Q: The target is a winged helix DNA-binding domain-containing protein from Actinomycetes, possibly just one domain of it: MARRMLCGMRHLKDDELVPALSAELGEELRAAAYARVDTVLGPARMLSPLGNYLIARPAARAAAHRITERTDVPLDAAMILGVTADALHVWRADPMLNRVGEHVGQVALDRITDLTVTPGRSWQQVTIVLVGGEKIEIEGRGAAHLLAAAYRESRAG

The starting binder is a nanobody, numbered sequentially along its chain: QVQLQESGGGLVQAGGSLRLSCTVSGRTFNIYVVGWFRQAAGKGREFVAAMRWLRGKTYHTDSVKGRFTISKDSAKNTMYLQMNSLKPEDTAVYYCAHRGPSRRSSDPESYKNWGQGTQVTVSS

Predicted starting complex, target first:
């Protein structure tokens, strides 16, 4: 089951995301970053590999599923976020292995009223505000701060 | 969990017109490209036309360019294929299908889910 989820996996470093995924889409990504659903079970994630496997990872998957059901924004527990001129795109991914899987879906930027990234050392808080006021709070790394700039550029055009 | 349903097929005289519909239901955020294929008796499925679901960019095979137009009604989650100047060689079962991003947009193997098809018959 897990190996099927990563079918077509590519090893991509953070700085390879934009060129590789732009080529896949056939259009320019203005920014892309590894991202993950932030869990409230932080201590459980620090316990051990077994604790992370049995508790933290299933909790993140459940949280991603609930957000997707509530908002109709296609999230995964671990993913790539990418911004084009008109959409936020999501790919399955494994940030720990720098592997990128299948494209999951997209959401039009006109459904998003704000996208901000709060700086951090490693994982940065990404906040997406939807039409209607609902907020999605997740984490991104690497060039995640450029997602906010890309969003603003796409909405100005 | 994306479901596709074609409608609008039928019998038409050469030179006539038909409009096919493909209604999409389920998790529409999984839709990236929606396309039309056709299969004549005894032949494989061949690409006809496709469009980007969100942005409306369209693609057509050469044999239908200028005669067929693909469009979408976002409020109804329905894609259309307007077929004009129909010829007997356009006779086929027409299918709609969807796919994710891919460099090979005309390859039926790259499409994930398919409708059941609608018959178009063009008489001379």
């Amino acid at each position: 089951m897990a190996r099927r989820m990563l079918c077509g996996m590519r090893h991509l470093k953070d700085d390879e995301l934009v060129p590789a995924l732009s080529a896949e889409l056939g259009e320019e990504l203005r920014a892309a970053a590894y991202a993950r659903v932030d869990t409230v079970l932080g201590p459980a994630r620090m316990l051990s590999p077994l604790g992370n496997y049995l508790i933290a990872r299933p909790a993140a998957r459940a949280a991603a599923h609930r957000i997707t059901e509530r908002t109709d924004v296609p999230l995964d527990a671990a993913m790539i976020l990418g911004v084009t001129a008109d959409a936020l795109h999501v790919w399955r991914a494994d940030p720990m292995l720098n592997r990128v899987g299948e494209h999951v879906g997209q959401v039009a930027l006109d459904r998003i009223t704000d996208l901000t990234v709060t700086p951090g050392r490693s994982w940065q808080q990404v906040t997406i505000v939807l039409v209607g006021g609902e907020k999605i709070e997740i984490e991104g790394r690497g060039a995640a701060h450029l997602l906010a700039a890309a969003y603003r550029e796409s909405r100005a055009g | 969990q994306v479901q596709l349903q074609e409608s609008g097929g039928g019998l038409v005289q050469a030179g006539g017109s038909l409009r096919l519909s493909c209604t999409v239901s389920g998790r529409t955020f999984n839709i990236y490209v929606v396309g039309w294929f056709r299969q004549a008796a005894g032949k494989g499925r061949e690409f006809v036309a496709a469009m980007r679901w969100l942005r409306g960019k369209t693609y057509h095979t050469d044999s239908v360019k200028g005669r067929f137009t693909i469009s979408k009604d976002s409020a109804k989650n329905t894609m259309y294929l307007q077929m004009n100047s129909l010829k007997p060689e356009d006779t086929a079962v027409y299918y709609c299908a969807h796919r994710g991003p891919s460099r090979r947009s005309s390859d039926p193997e790259s499409y994930k889910n398919w409708g059941q098809g609608t018959q178009v018959t063009v008489s001379s």

Where do they meet?

A: The site includes target strand residues A87, H89 and E102 to A108, helical E24, L25, T68 and E69, and loop residues E27, D72, P74 and D86. All three of the nanobody's CDR loops reach it. Every structure here is computed, and every verdict on binding is a prediction from the modeled interface, not a measurement. Each trial edits the best design so far, called the template.

Q: The first trial makes N30V and P101M. In CDR1, N30 hydrogen-bonds to the backbone of target V104; in CDR3, P101 rests against target E24, L25 and H103. What happens?

A: The pair is predicted to be deleterious, and no reliable binding pose emerges. Valine cannot form a side-chain hydrogen bond and methionine lacks proline's rigidity, so either could be responsible.

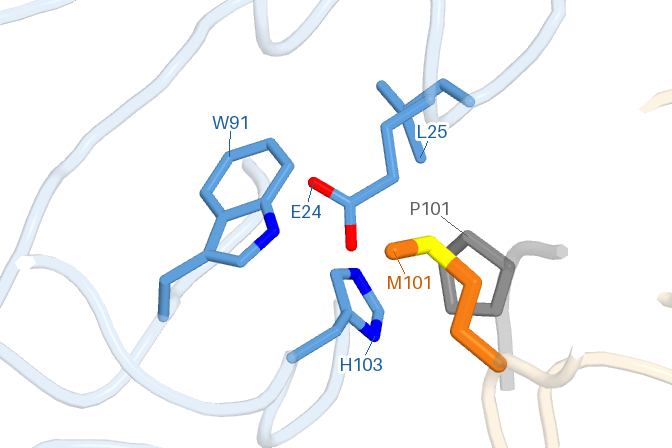
P101M near target E24, L25, W91 and H103, with the old side chain gray, the new one orange and target residues blue. Each close-up shows one of several predicted models, with close polar atoms joined by dashes; the text goes by what most predictions agree on, which may be fewer bonds.

Q: What about F29T with R103A? F29 in CDR1 lies against target T68, D72 and P74 and shares a backbone hydrogen bond with Q106. R103 in CDR3 has no lasting contact.

A: This design is predicted to bind better and becomes the template. T29 keeps the P74 and Q106 contacts and adds a hydrogen bond to the D72 backbone, while binder R27 settles against T68. A103 also makes no lasting contact. A small hydroxyl plausibly suits this exposed backbone, though the edits are not separated.

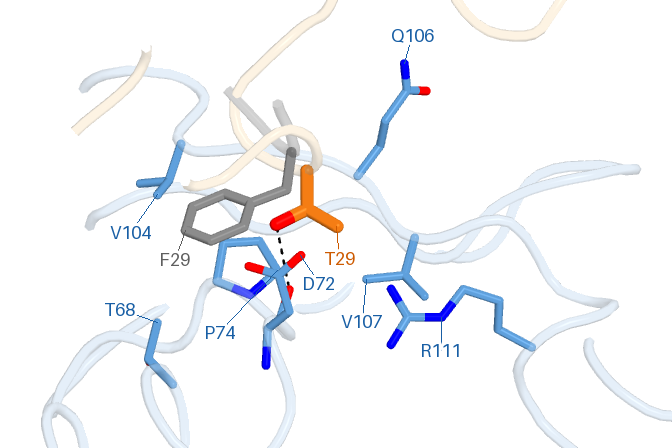
F29T near target T68, D72, P74 and Q106.

Q: Next come R27H and T29F. R27 in CDR1 touches target T68 and forms a salt bridge with E69; T29 bonds to D72 and Q106 and touches P74.

A: The result is a poorer predicted binder. H27 only grazes E69, and F29 regains its former contacts but lacks the hydrogen bond to D72. Losing either polar interaction could explain it.

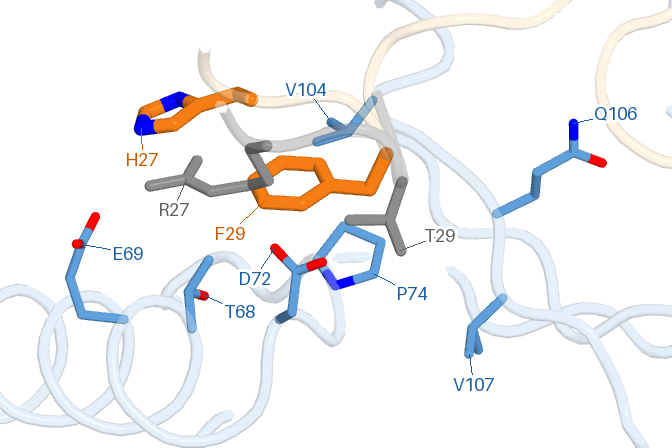
T29F and R27H near target T68, E69, D72 and P74.

Q: And R27L with N30D, replacing the binder's partners for target E69 and the V104 backbone?

A: They are expected to reduce affinity sharply, with no dependable pose. Leucine cannot form the salt bridge, and aspartate lacks asparagine's hydrogen-bond donor while adding negative charge near an acidic surface. Both may contribute.

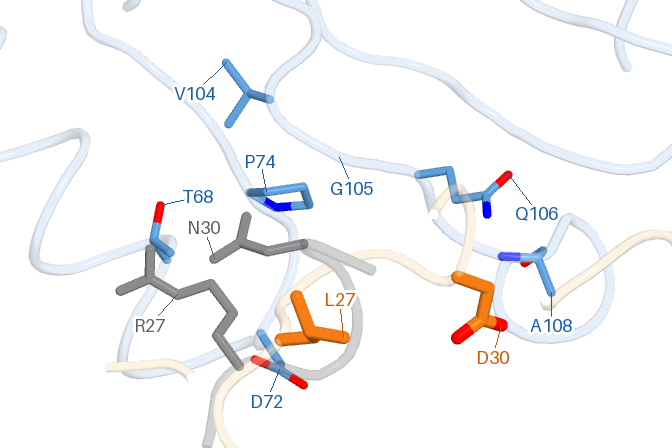
R27L and N30D laid onto the earlier pose, near target T68, D72 and V104.

Q: What do R52Y and K112Q do? R52 in CDR2 forms a salt bridge with target E27, and K112 in CDR3 brushes target E102 and H103.

A: This variant is predicted to bind far worse, and its placement is uncertain. Both edits remove positive charge near glutamates. The R52 bridge seems the larger loss, but that is an inference.

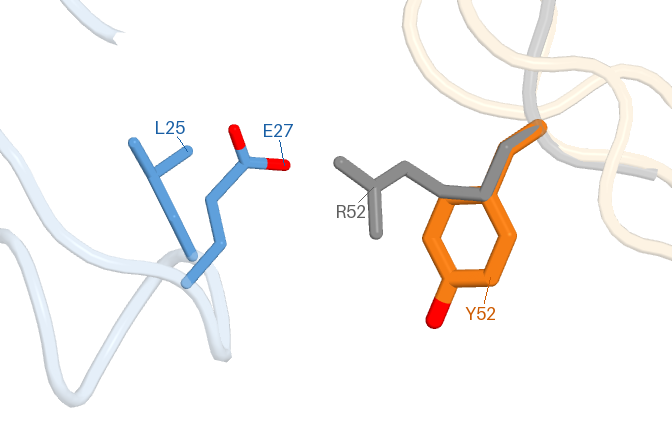
R52Y laid onto the earlier pose, near target L25 and E27.

Q: Suppose T29F is paired with P101L. T29 bonds to the target's D72 backbone, and P101 sits against E24, L25 and H103.

A: The combination is predicted to be strongly deleterious. L101 touches the same residues as proline, but F29 lacks the D72 hydrogen bond, and binder N30 loses its bond to V104. Binder R27 leaves T68 and gains contacts with E69, while R52 bonds to the L25 backbone. Perhaps the bulkier side chains shift the loops unfavorably.

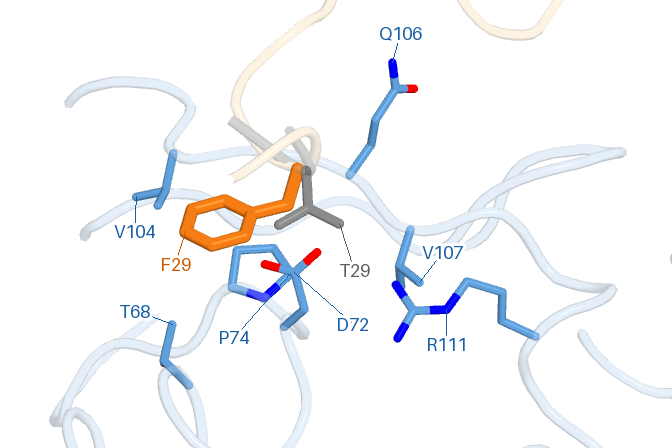
T29F near target T68, D72, P74 and Q106.

Q: How about R55E with A103S? R55 in CDR2 pairs with target E27 and leans on D86, while A103 has no stable partner.

A: Together they make a much poorer predicted binder, without a trustworthy pose. Glutamate would face two acidic residues, so repulsion is the likelier cause, although A103S is not tested alone.

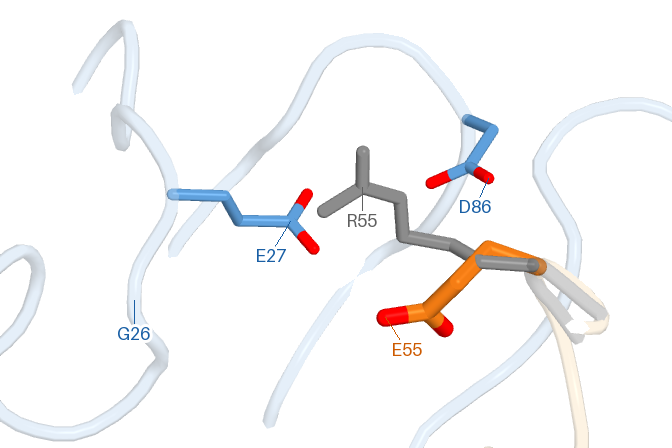
R55E laid onto the earlier pose, near target E27 and D86.

Q: L54 in CDR2 nestles against target Q106 and A108. What does L54N do alone?

A: It is expected to reduce affinity greatly, and the complex cannot be modeled with confidence. Asparagine is near leucine in size but polar, suggesting that this patch of strand needs nonpolar contact.

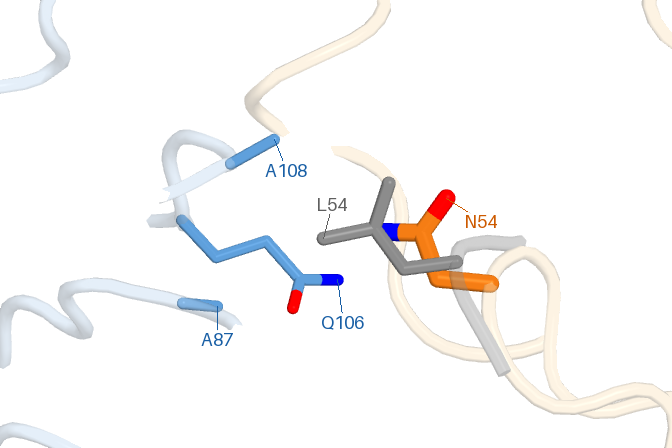
L54N near target A87, Q106 and A108.

Q: And K112R alone, where the lysine only skims target E102 and H103?

A: That edit is predicted to be beneficial and joins the template. R112 hydrogen-bonds to the backbone of H103. Arginine keeps the charge, and its longer reach and extra donors probably make the bond possible.

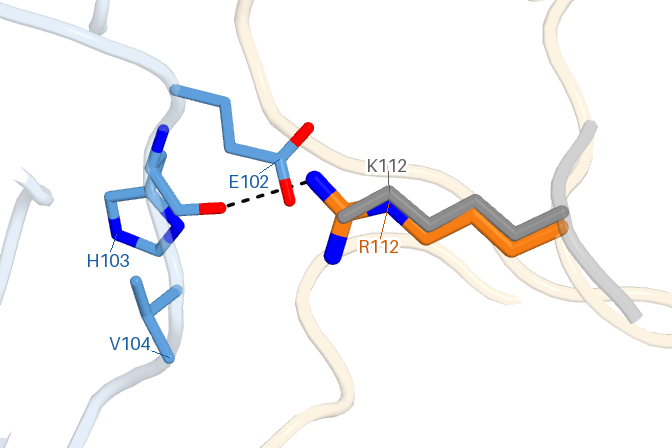
K112R near target E102, H103 and V104.

Q: Now take Y32L and R112L. Y32 in CDR1 bonds to the backbone of target L25 and presses against L25, H89 and H103; R112 bonds to the H103 backbone.

A: The design is predicted to bind much worse and has no well-defined pose. Leucine can supply neither side-chain hydrogen bond, nor tyrosine's flat ring. Any of these losses might matter.

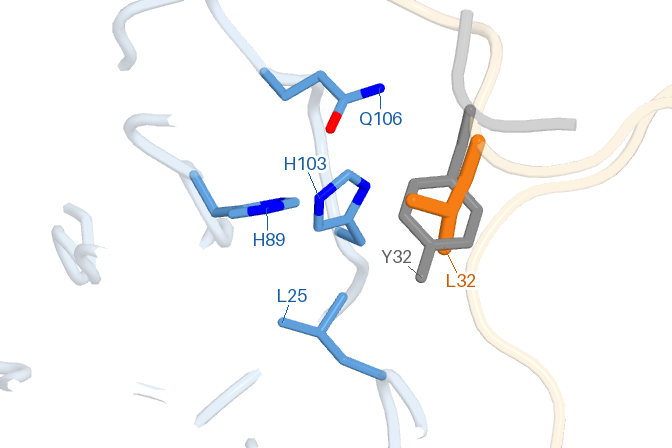
Y32L near target L25, H89, H103 and Q106.

Q: What of G26I with R52H? G26 in CDR1 makes no persistent contact, and R52 pairs with target E27.

A: These edits are predicted to be highly deleterious, leaving the pose unresolved. Histidine is shorter and mostly uncharged, so it probably cannot keep the bridge. Replacing flexible glycine could also strain CDR1.

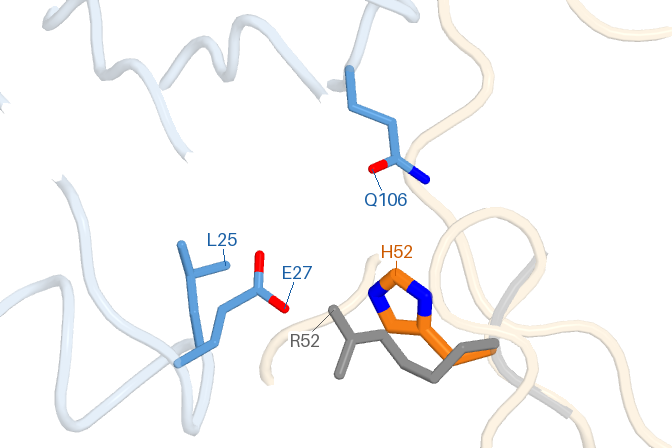
R52H laid onto the earlier pose, near target L25, E27 and Q106.

Q: Then I31K with L54N? I31 in CDR1 bonds through its backbone to target Q106, and L54 covers Q106 and A108.

A: Again the variant is a far poorer predicted binder with no credible pose. L54N does this by itself, so little can be learned about K31.

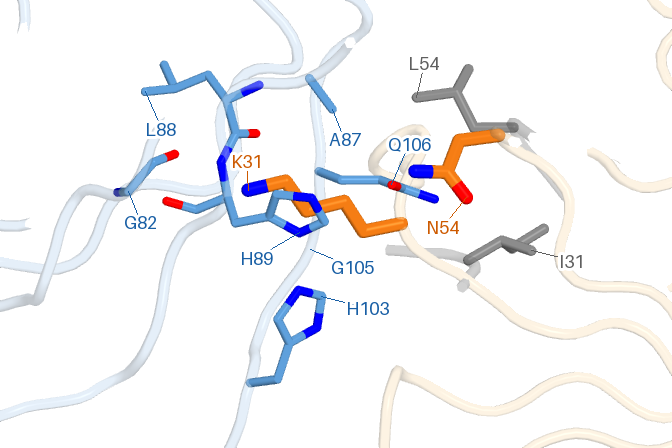
I31K and L54N laid onto the earlier pose, near target A87, H89 and Q106.

Q: Consider Y32V and L54F. Y32 contacts target L25, H89 and H103, and L54 contacts Q106 and A108.

A: The pair is expected to reduce affinity severely, with no convincing placement. Valine gives up tyrosine's reach and hydroxyl, while phenylalanine may crowd the strand. This trial cannot apportion the loss.

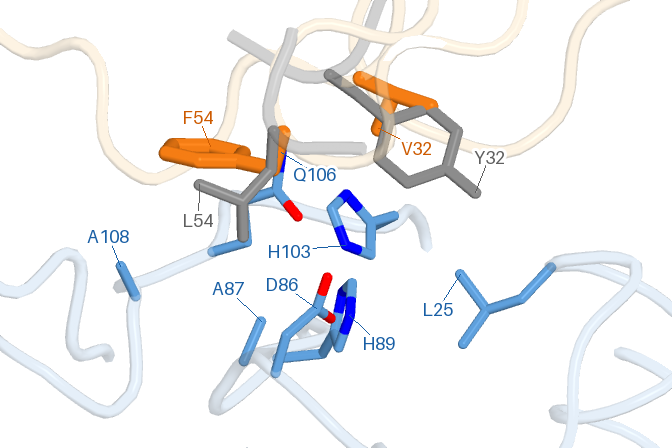
Y32V and L54F laid onto the earlier pose, near target L25, H89, Q106 and A108.

Q: What about R55K with A103R? R55 now forms salt bridges with target E27 and D86, and A103 has no regular contact.

A: This is a better predicted binder, and both edits enter the template. K55 lies against E27 and keeps that salt bridge but gives up D86. The restored R103 still has no lasting partner. The contacts do not explain the gain; added positive charge near an acidic site might help.

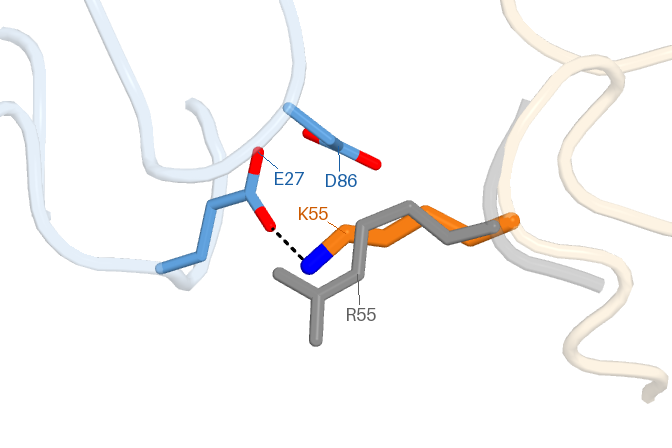
R55K near target E27 and D86.

Q: How does L54S fare, replacing the leucine against target Q106 and A108?

A: It is predicted to bind far worse. S54 holds no lasting contact. Binder Y32 slips off H89 and H103, and T29 stops packing against D72, though it gains a backbone bond to Q106. Leucine may help seat the neighboring loop too.

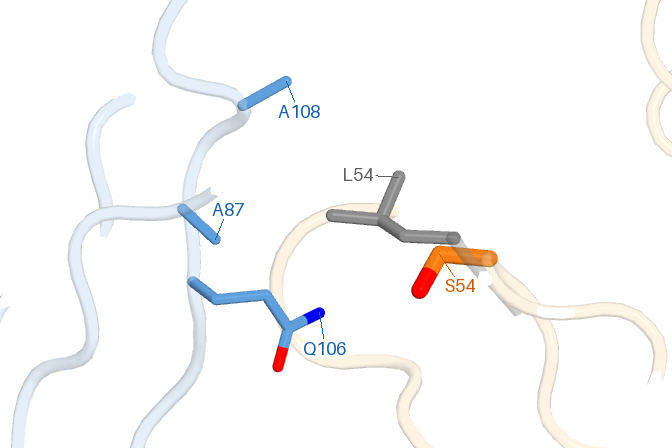
L54S near target A87, Q106 and A108.

Q: And L54F alone, at that same contact with target Q106 and A108?

A: It is predicted to be very deleterious, yielding no reliable pose. With asparagine and serine also faring poorly, this spot seems to need leucine's shape as well as its nonpolar character.

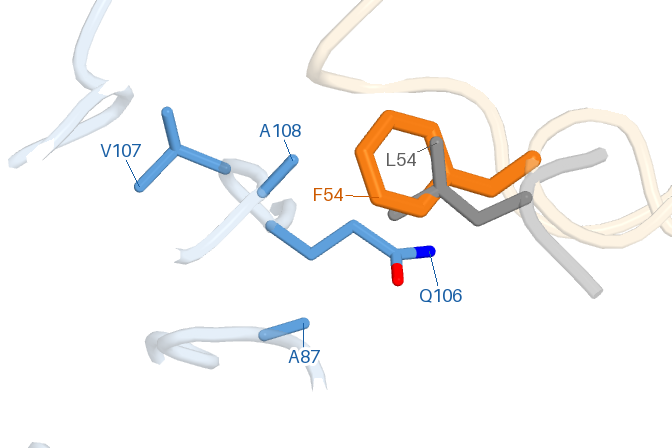
L54F near target A87, Q106, V107 and A108.

Q: K55 lies against target E27 and forms a salt bridge with it. What does K55N do?

A: The edit is expected to reduce affinity substantially. N55 hardly reaches E27 or D86. Binder R52 gains a hydrogen bond to Q106 and L54 touches A87, but these apparently cannot replace a long, positive side chain here.

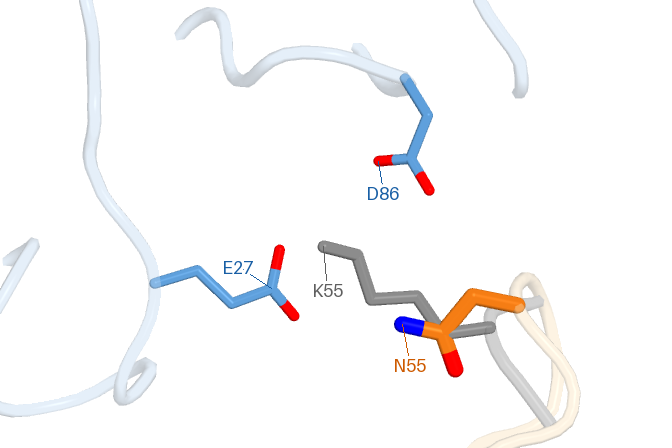
K55N near target E27 and D86.

Q: And I31L, where isoleucine bonds through its backbone to target Q106?

A: It is predicted to be neutral, so the template keeps I31. L31 retains the bond, although binder T29 no longer packs against D72. A backbone contact can plausibly tolerate a similar side chain.

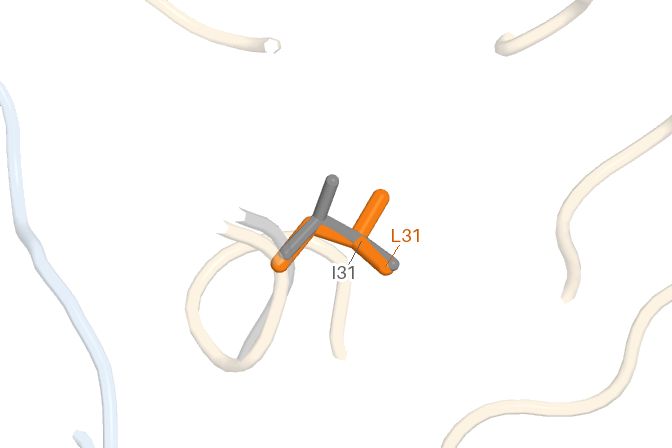
I31L, with no target residue close enough to be drawn.

Q: Which design comes out best overall?

A: The one carrying F29T, R55K and K112R, with position 103 back to arginine. It is predicted to bind far better than the start, and its interface is modeled with confidence.

Its sequence is: QVQLQESGGGLVQAGGSLRLSCTVSGRTTNIYVVGWFRQAAGKGREFVAAMRWLKGKTYHTDSVKGRFTISKDSAKNTMYLQMNSLKPEDTAVYYCAHRGPSRRSSDPESYRNWGQGTQVTVSS

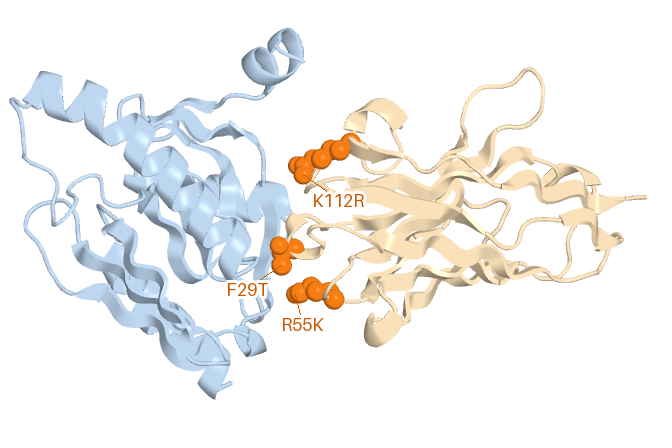
The final complex, with the target pale blue, the binder pale orange and side chains that differ from the start as orange spheres.

Q: What does this target want from a binder?

A: The predictions favor positive side chains facing its acidic residues: binder R27 at target E69 and D72, and R52 and K55 at E27. They also favor hydrogen bonds to the target's backbone, from T29 to D72, N30 to V104, Y32 to L25 and R112 to H103. Binder positions 29 and 31 bond through their own backbones to Q106, and 31 accepts isoleucine or leucine. Leucine at 54 suits Q106 and A108, and compact P101 fits against E24, L25 and H103.

Single edits give the firmest guidance: prefer arginine to lysine at 112, avoid polar or aromatic replacements at 54, and keep the positive charge at 55. Paired edits suggest, less certainly, avoiding acidic residues at 30 and 55, bulk at 29 and 101, and the loss of R27, Y32 or R52.